A minibinder for a bacterial peptidase A2 domain-containing protein

The target is a peptidase A2 domain-containing protein from bacteria.

Target sequence: MPIANCGFPPVSIIRGSNPPKVLSGRDALVMKGPTTAVEIGFNPDLFHSDPAVVQQAIASAHAQPPSQLVEALIDTGAGDSCIDEDLAQQLQLPLIDHQDGSGIGGKEKFNVYLGHVRIAALGIIQYGRFMGVKLKAGNQPHQALLGRTLFQGMLLVYDGRDGSVRLAV

Starting binder sequence: MRLDANTKKGIKAMNYAAKFVKKANEKLEKEGKGKTPKELIKMLRKELKKFEKEITLDDLDKFLLVELLDAYIIVMVNEYIKNQ

The predicted pose of the binder on its target:
């Protein structure tokens, strides 16, 4: 059963201040939330009408080392996932919808993208919908928030006593 | 939709996805001319609903595949319009 570490070690260094904060694992977990490195993208060969092309695309994706890792929050409080809006555009994720919502600055329209999340420690690539949100511009520490629709069929063990968090498939 | 080419379930899901994309592209080629984007989306969603009956995956895998293909319909329609 493959496992991804989404927690924090007993001596954790949290960047974003000068000097960086040095926290226990449980305090780091409270401050930042469960965090794991993921690769986000879109590969049109995964939607090819020839299944041999699809199978090769999946095999190629798993064989490559991760190249554009971003920190993602494991966000069980959210149904849907979010991605940094500028990152979604940089990655050229297909725009598939627009959604109205209440943002920090009031009522906003959000782009909705189709994309995959690759969690290399789990050996999975999972496609989903991602709402584009100005995370980096809003000084958020994560470039993606992974919602509950992405965790179907997974086990999450959250141990707030020491800051350990494990995600398994 | 979880992609895993090393499992029987993953391969089966990929084959269903490729089959739908083929059917959807054939439908667009045959019947797509002169239709609005909204009509094209409706047409392909109707095809997906018919195709869903052919899928023999378990309920979770089937749900995830259908949700993925519904999202991909938007991509297919946009590509079709761009190439007209």
């Amino acid at each position: 059963m493959p496992i991804a570490n989404c927690g924090f070690p007993p001596v954790s260094i949290i960047r974003g201040s000068n000097p960086p904060k040095v926290l226990s694992g449980r305090d780091a977990l409270v401050m930042k939330g469960p965090t794991t490195a993921v690769e986000i993208g879109f590969n049109p060969d995964l939607f090819h009408s020839d299944p041999a092309v699809v199978q090769q695309a999946i095999a190629s994706a798993h064989a490559q080392p991760p190249s554009q890792l971003v920190e993602a929050l494991i966000d069980t409080g959210a149904g849907d996932s979010c991605i940094d809006e500028d990152l979604a555009q940089q990655l050229q994720l297909p725009l598939i919808d627009h959604q109205d919502g209440s943002g920090i600055g009031g009522k906003e329209k959000f782009n909705v993208y189709l994309g995959h999340v690759r969690i290399a420690a789990l050996g999975i690539i999972q496609y989903g919908r991602f709402m584009g949100v100005k995370l980096k511009a809003g000084n958020q520490p994560h470039q993606a928030l992974l919602g509950r629709t992405l965790f179907q069929g997974m086990l999450l063990v959250y141990d707030g006593r020491d800051g350990s968090v494990r995600l398994a498939v | 939709m979880r992609l895993d080419a090393n499992t029987k379930k993953g391969i089966k899901a990929m084959n269903y996805a490729a089959k739908f994309v083929k059917k959807a592209n054939e439908k667009l080629e045959k019947e797509g001319k002169g239709k609005t984007p909204k009509e094209l989306i409706k047409m392909l969603r109707k095809e997906l609903k018919k195709f869903e009956k052919e899928i023999t995956l378990d309920d979770l895998d089937k749900f995830l595949l259908v949700e993925l293909l519904d999202a991909y319909i938007i991509v297919m329609v946009n590509e079709y319009i761009k190439n007209q």

All structures and binding effects described here come from computation rather than measurement.

The first variant, A17L/N78Q, is predicted to improve binding over the starting design. In the binder's first helix, A17 has no steady partner, whereas the longer leucine reaches the ring of target F47. In the third helix, N78 only grazes target L95, while glutamine, one methylene longer, forms a hydrogen bond to its backbone. Either contact could account for the gain, which comes despite a lost hydrogen bond between binder R2 and the backbone of target Q152. This variant becomes the reference, the best design so far and the basis for further replacements.

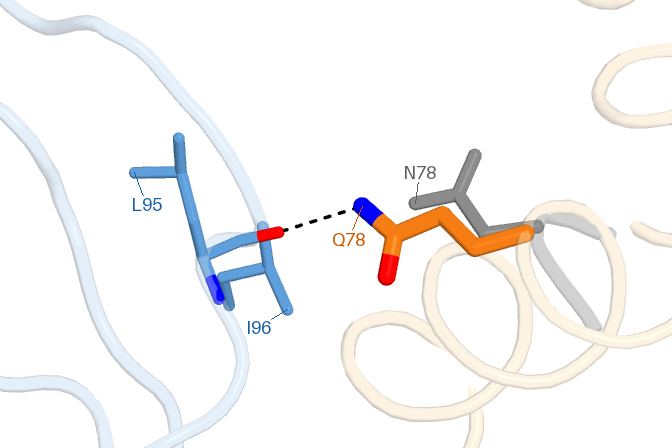
N78Q beside target L95 and I96, with the old side chain in gray, the new one in orange and target residues in blue. These views use one predicted model apiece and draw its polar contacts as dashes; a bond that most other predictions lack is treated as absent in the text.

N15A/A18L/L68I is predicted to impair binding severely. Binder A18 fits against target S49 and P51, but leucine meets V54 and Q55 instead, and the binder shifts. Isoleucine at 68 keeps leucine's contact with target Y127 but loses F47, and binder L3 parts from target L46 and I58. Position 15 has little contact to lose, so bulk at 18 or branching at 68 is the likelier cause. The reference stands.

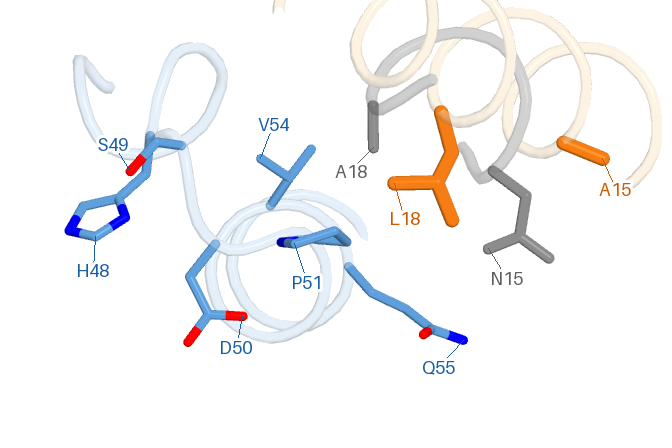
A18L and N15A with target S49, P51, V54 and Q55.

G10Q, in the first helix, is predicted to improve binding and is carried forward. Neither residue touches the target steadily, so the benefit appears indirect, perhaps because glutamine supports a helix better than flexible glycine does. Elsewhere, binder R2 gains hydrogen bonds to the backbone of target L150 and Q152, and binder A5 moves from target I58 to H62.

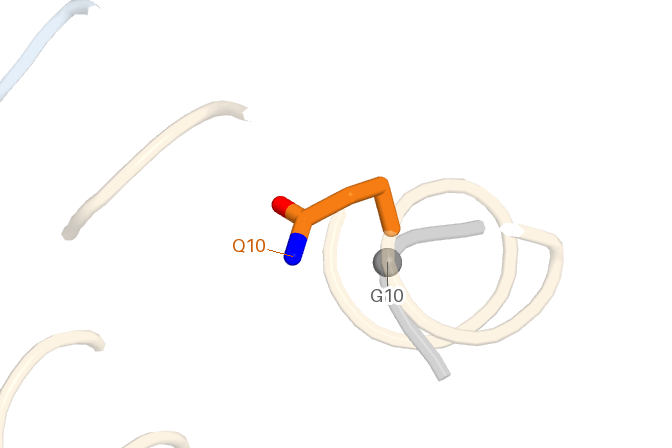
G10Q, with no target residue near enough to be drawn.

For N15W/Y72I, the prediction is a large impairment of binding. Y72, in the binder's third helix, rests against target F47 and L114, which isoleucine hardly reaches, and tryptophan at 15 finds no steady partner. The binder shifts, and its N-terminal strand loses contacts with target I124, Q126 and Y127. Loss of the aromatic ring is a plausible cause, although the tryptophan may contribute. Neither replacement is kept.

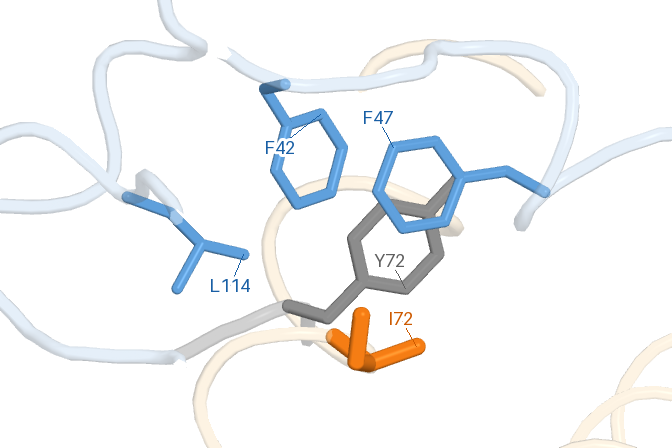
Y72I with target F42, F47 and L114.

L3I/L60H/Q78I is predicted to impair binding and is set aside. In the binder's strand, isoleucine preserves the backbone pairing with target I125 but loses leucine's side-chain contacts with L46 and I125. Histidine at 60, in the third helix, only brushes target Q152, against which leucine rests. The hydrocarbon side chain of I78 cannot supply glutamine's hydrogen bond to target L95. Any of these losses could matter.

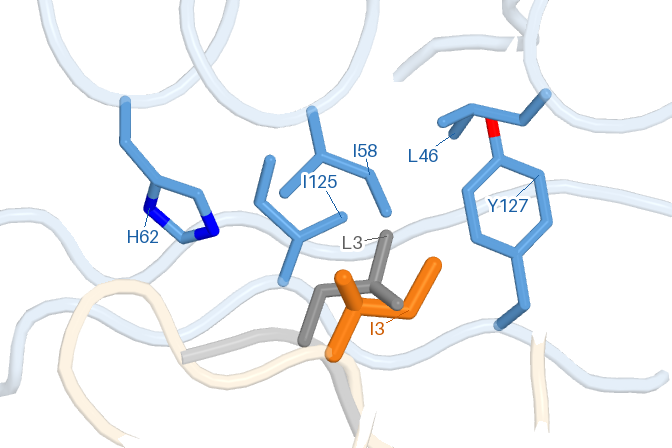
L3I among target L46, I58, H62, I125 and Y127.

V21Y/Y72F is predicted to impair binding greatly, and the reference is retained. Binder V21 and Y72 both lie against target F47, approaching from different helices. The variant cannot be placed reliably on the target, so its contacts are unknown. Tyrosine at 21 might crowd the space around target F47, or the hydroxyl removed at 72 might be needed.

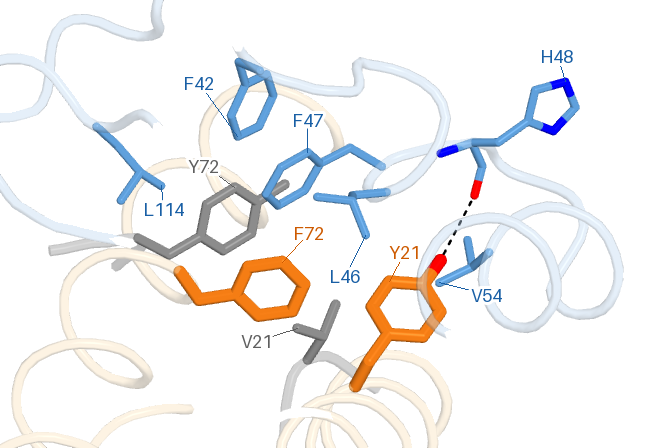
V21Y and Y72F with target F47, L114 and nearby residues.

The single replacement L3A is predicted to impair binding sharply and is not adopted. Binder L3 sits among target L46, I58, I125 and Y127 while its backbone pairs with I125. Alanine holds none of these contacts. The binder shifts, and its M1 and R2 also lose hydrogen bonds to the target backbone. Since alanine has the same backbone groups as leucine, the result suggests that the hydrophobic side chain helps seat the whole strand.

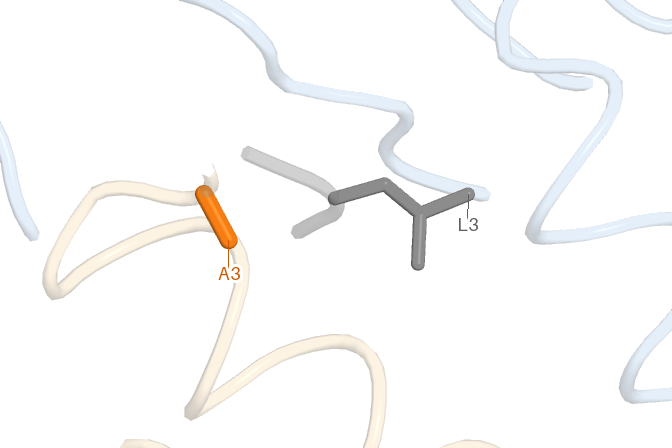
L3A, with the old binder laid onto the new pose and no target residue close enough to be drawn.

With K22T, binding is predicted to be impaired, so lysine stays. Its long side chain extends from the binder's first helix to target S49, which the short, branched threonine scarcely touches. Binder A5 also loses contact with target H62. Shorter reach and threonine's lower helix propensity are both reasonable explanations.

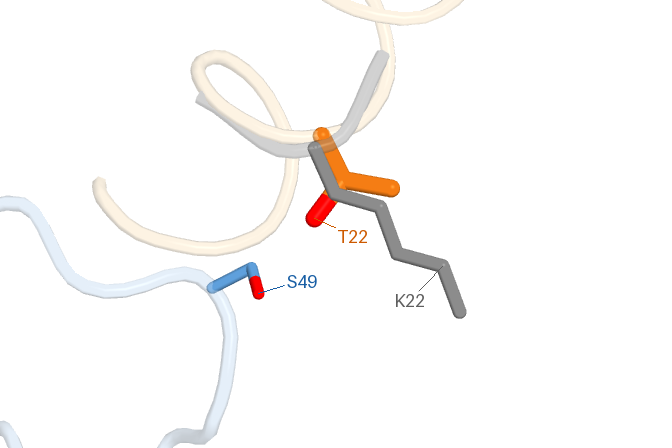
K22T beside target S49.

M14F/L68D brings a severe predicted impairment and is discarded. In the reference, binder M14 lies along target V54, Q55 and I58, and binder L68 covers target F47, L114 and Y127. No dependable bound arrangement emerges for the variant. Burying a charged aspartate among nonpolar groups would be costly, and a rigid phenylalanine may fit less well than a pliable methionine, but the two effects cannot be separated.

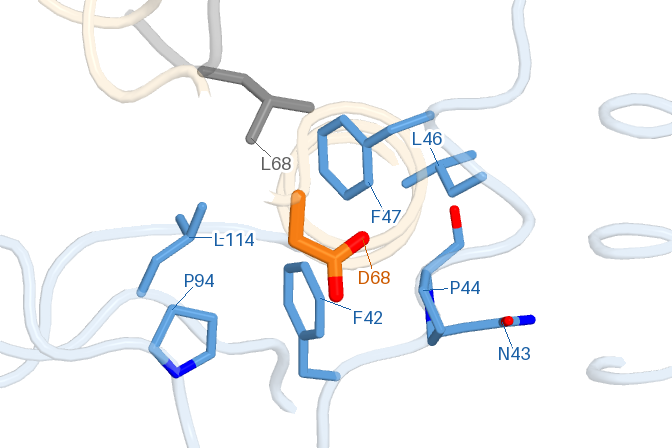
L68D laid onto the earlier design's pose, with target L46, F47, P94 and L114 among the residues drawn.

R2I/N15K is predicted to leave binding essentially unchanged, and the reference remains. Isoleucine in the binder's strand gives up arginine's hydrogen bonds to target Q126, L150 and Q152 but still lies against I124 and Q126. Position 15 stays marginal. New contacts, from the backbone of binder L3 to target H62 and from binder Y72 to target F42, may offset the losses.

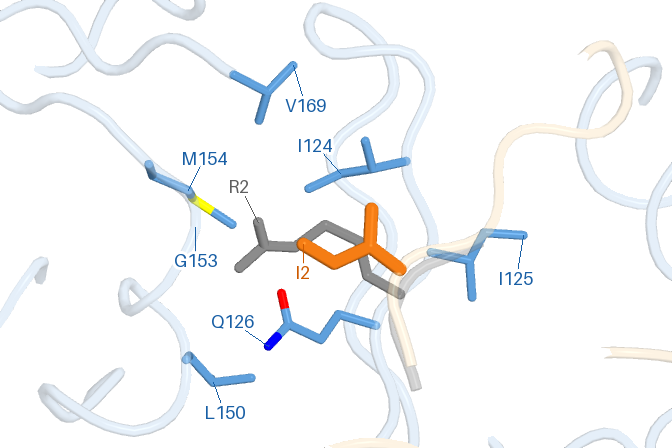
R2I with target I124, Q126, L150, M154 and their neighbours.

L3N/V21A/E67R is predicted to impair binding heavily and is not kept. The variant has no reliable placement, so only the old contacts offer clues. Asparagine puts a polar amide at a hydrophobic strand position, alanine shortens a side chain that meets target F47, and arginine brings a positive charge near target R129. All three could be unfavorable.

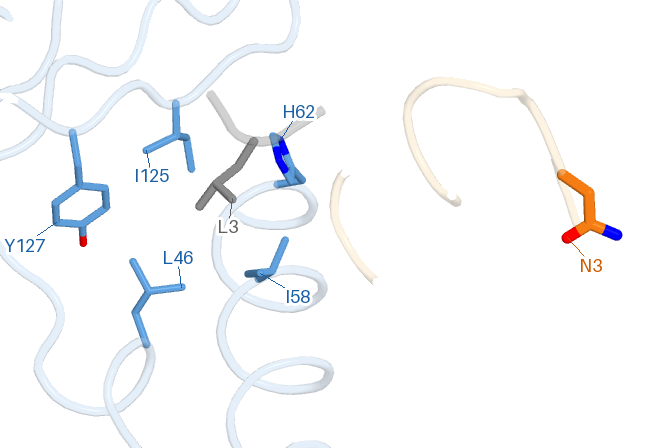
L3N laid onto the earlier design's pose, among target L46, I58, H62, I125 and Y127.

A18I/L60A/E67K carries a large predicted impairment, leaving the reference in place. Isoleucine at 18 meets target Q55 and I58 rather than S49 and P51, and the binder shifts, as it does in the variant containing A18L. This recurrence suggests limited room at 18. However, alanine at 60 also loses most of the contact with target Q152, lysine at 67 lies against the like-charged target R129, and binder R2 loses its hydrogen bonds.

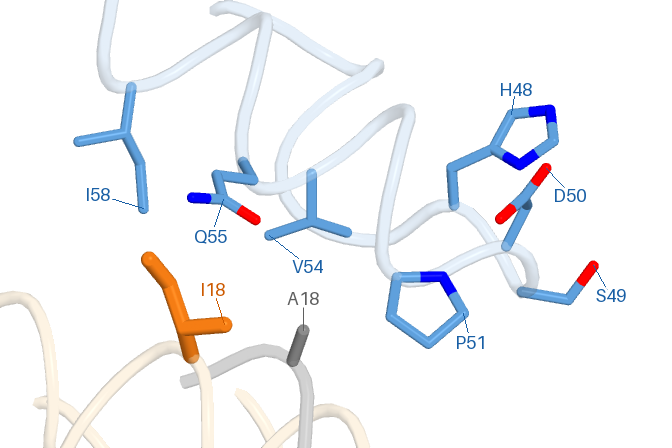
A18I with target S49, P51, Q55, I58 and adjacent residues.

L3N/A5H is predicted to impair binding greatly and is dropped. Asparagine leaves leucine's hydrophobic site and merely grazes target P2, while histidine in the following loop loses alanine's contact with target H62. The strand's backbone pairing with target I125 and Y127 disappears. The resemblance to L3A points to the missing leucine, although A5H may add to the damage.

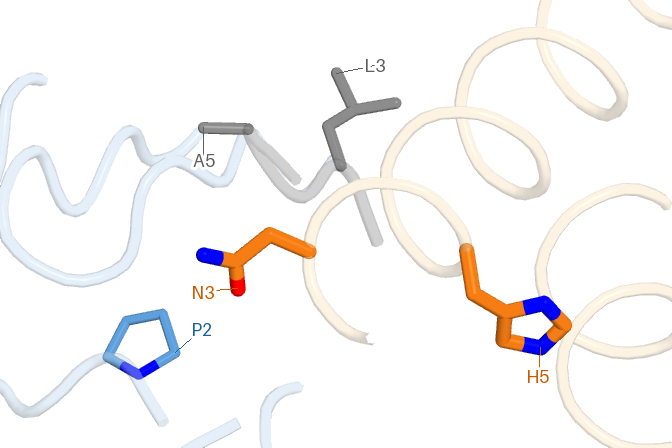
L3N and A5H with target P2, the old binder laid onto the new pose.

Q78K makes no appreciable difference to predicted binding, and glutamine is retained. Lysine forms a hydrogen bond to the backbone of target L95 just as glutamine does. This position near the end of the third helix seems to accept a long hydrogen-bond donor, whether charged or neutral.

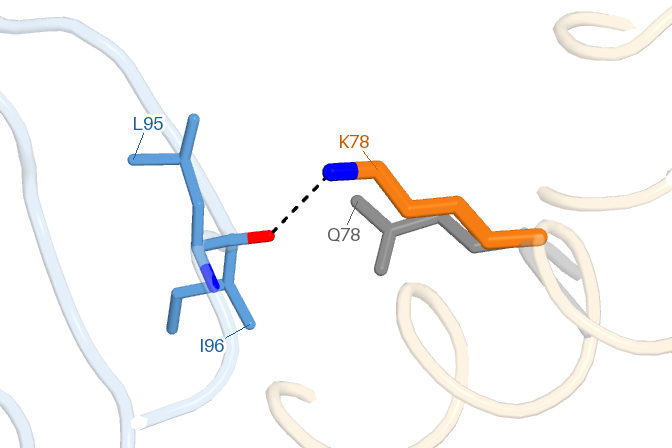
Q78K beside target L95 and I96.

With L68M, predicted binding stays about the same. Methionine maintains the contacts with target F47 and Y127, though not the one with L114. Covering the two aromatic rings with a nonpolar side chain may be what counts here, which would fit the loss of target F47 contact by isoleucine at 68 in an impaired variant. The reference keeps leucine.

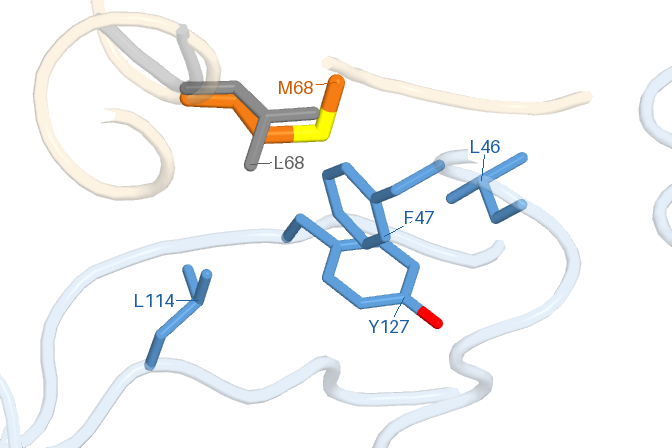
L68M with target L46, F47, L114 and Y127.

D4S/A13I/A18S is predicted to improve binding and becomes the reference. The contacts of the replaced residues do not explain the gain: S4 in the binder's loop remains peripheral, I13 has no steady partner, and S18 exchanges alanine's fit against target S49 and P51 for glancing contact with H48 and V54. Elsewhere, binder M1 settles against target Y127, while binder L3, A5 and L17 lose packing with target I125, H62 and L46, respectively. No one replacement can be credited.

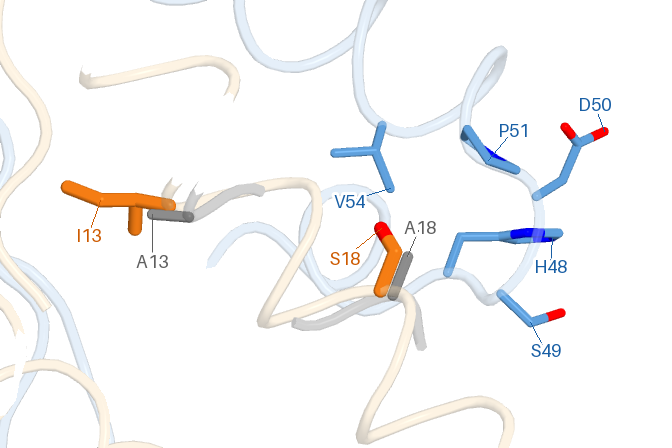
A18S and A13I with target H48, S49, D50, P51 and V54.

R2L is predicted to impair binding severely, so arginine stays. Binder R2 lies across target I124 and Q126 and forms hydrogen bonds to Q126 and the backbone of L150 and Q152. Leucine loses these bonds and only skims the target strand, and binder Q10 loses a hydrogen bond it now makes to target H62. The tolerated R2I preserves packing on that strand, which may explain the contrast, although it occurs alongside N15K and in an earlier reference.

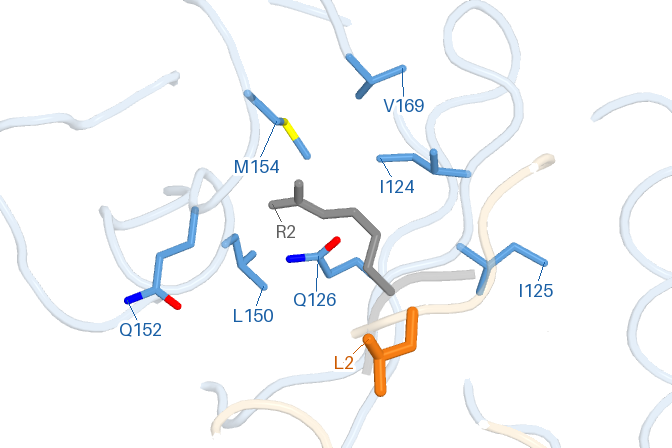
R2L with target I124, I125, Q126, L150, Q152 and nearby residues.

For E67K, a large impairment of binding is predicted, and glutamate is kept. In the current reference, E67 in the third helix forms a salt bridge with target R129. Lysine removes it and only brushes target T149. Binder D70 also loses its salt bridge to R129, and binder A71 its packing there. Charge reversal thus appears to disrupt the whole group of contacts around this arginine.

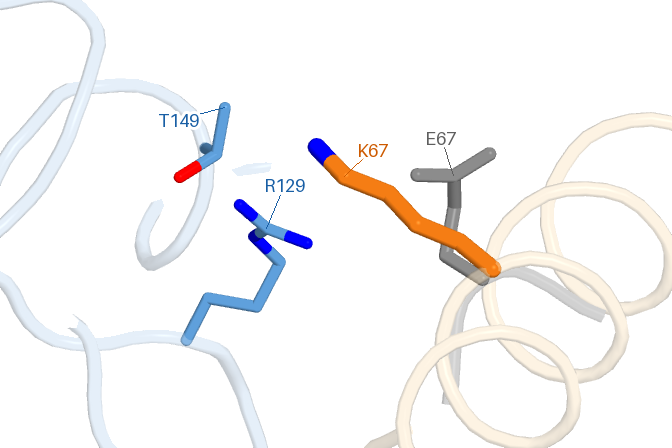
E67K with target R129 and T149.

The best design overall is D4S/G10Q/A13I/A17L/A18S/N78Q. It has a confidently modelled interface and is predicted to bind far better than the starting design.

Final binder sequence: MRLSANTKKQIKIMNYLSKFVKKANEKLEKEGKGKTPKELIKMLRKELKKFEKEITLDDLDKFLLVELLDAYIIVMVQEYIKNQ

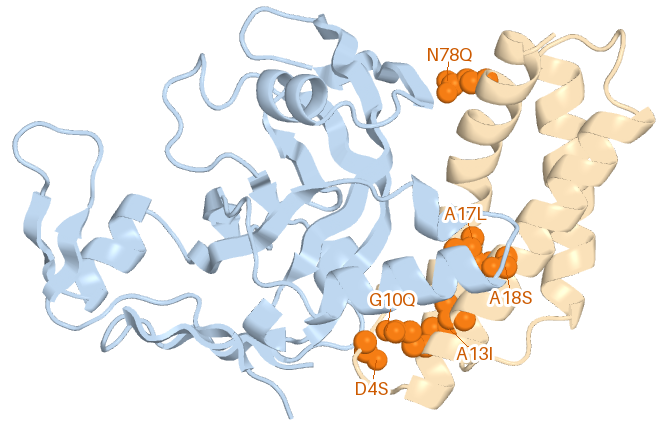
The final complex, with the target in pale blue, the binder in pale orange and side chains that differ from the start as orange spheres.

The predictions favor a binder whose N-terminal strand pairs, through M1 and L3, with the backbone of target Y127 and I125. Leucine is preferred at 3, although its side-chain packing is less evident in the final model. Arginine at 2 supplies both packing and hydrogen bonds. From the helices, the predictions favor nonpolar and aromatic side chains around target F47: binder L17, Y72, and leucine or methionine at 68. Binder M14 extends this surface to target L46, V54 and I58, while binder I74 and V75 meet target I96 and P94.

Around that core, the favored binder has acidic residues at 67 and 70 facing target R129, glutamine rather than glycine at 10, lysine rather than threonine at 22, and a long hydrogen-bond donor at 78. The clearest things to avoid are alanine at 3, leucine at 2 and a positive charge at 67. Evidence from combined replacements also argues, less directly, against a polar residue at 3, bulk at 18, a charge at 68 and loss of the tyrosine at 72.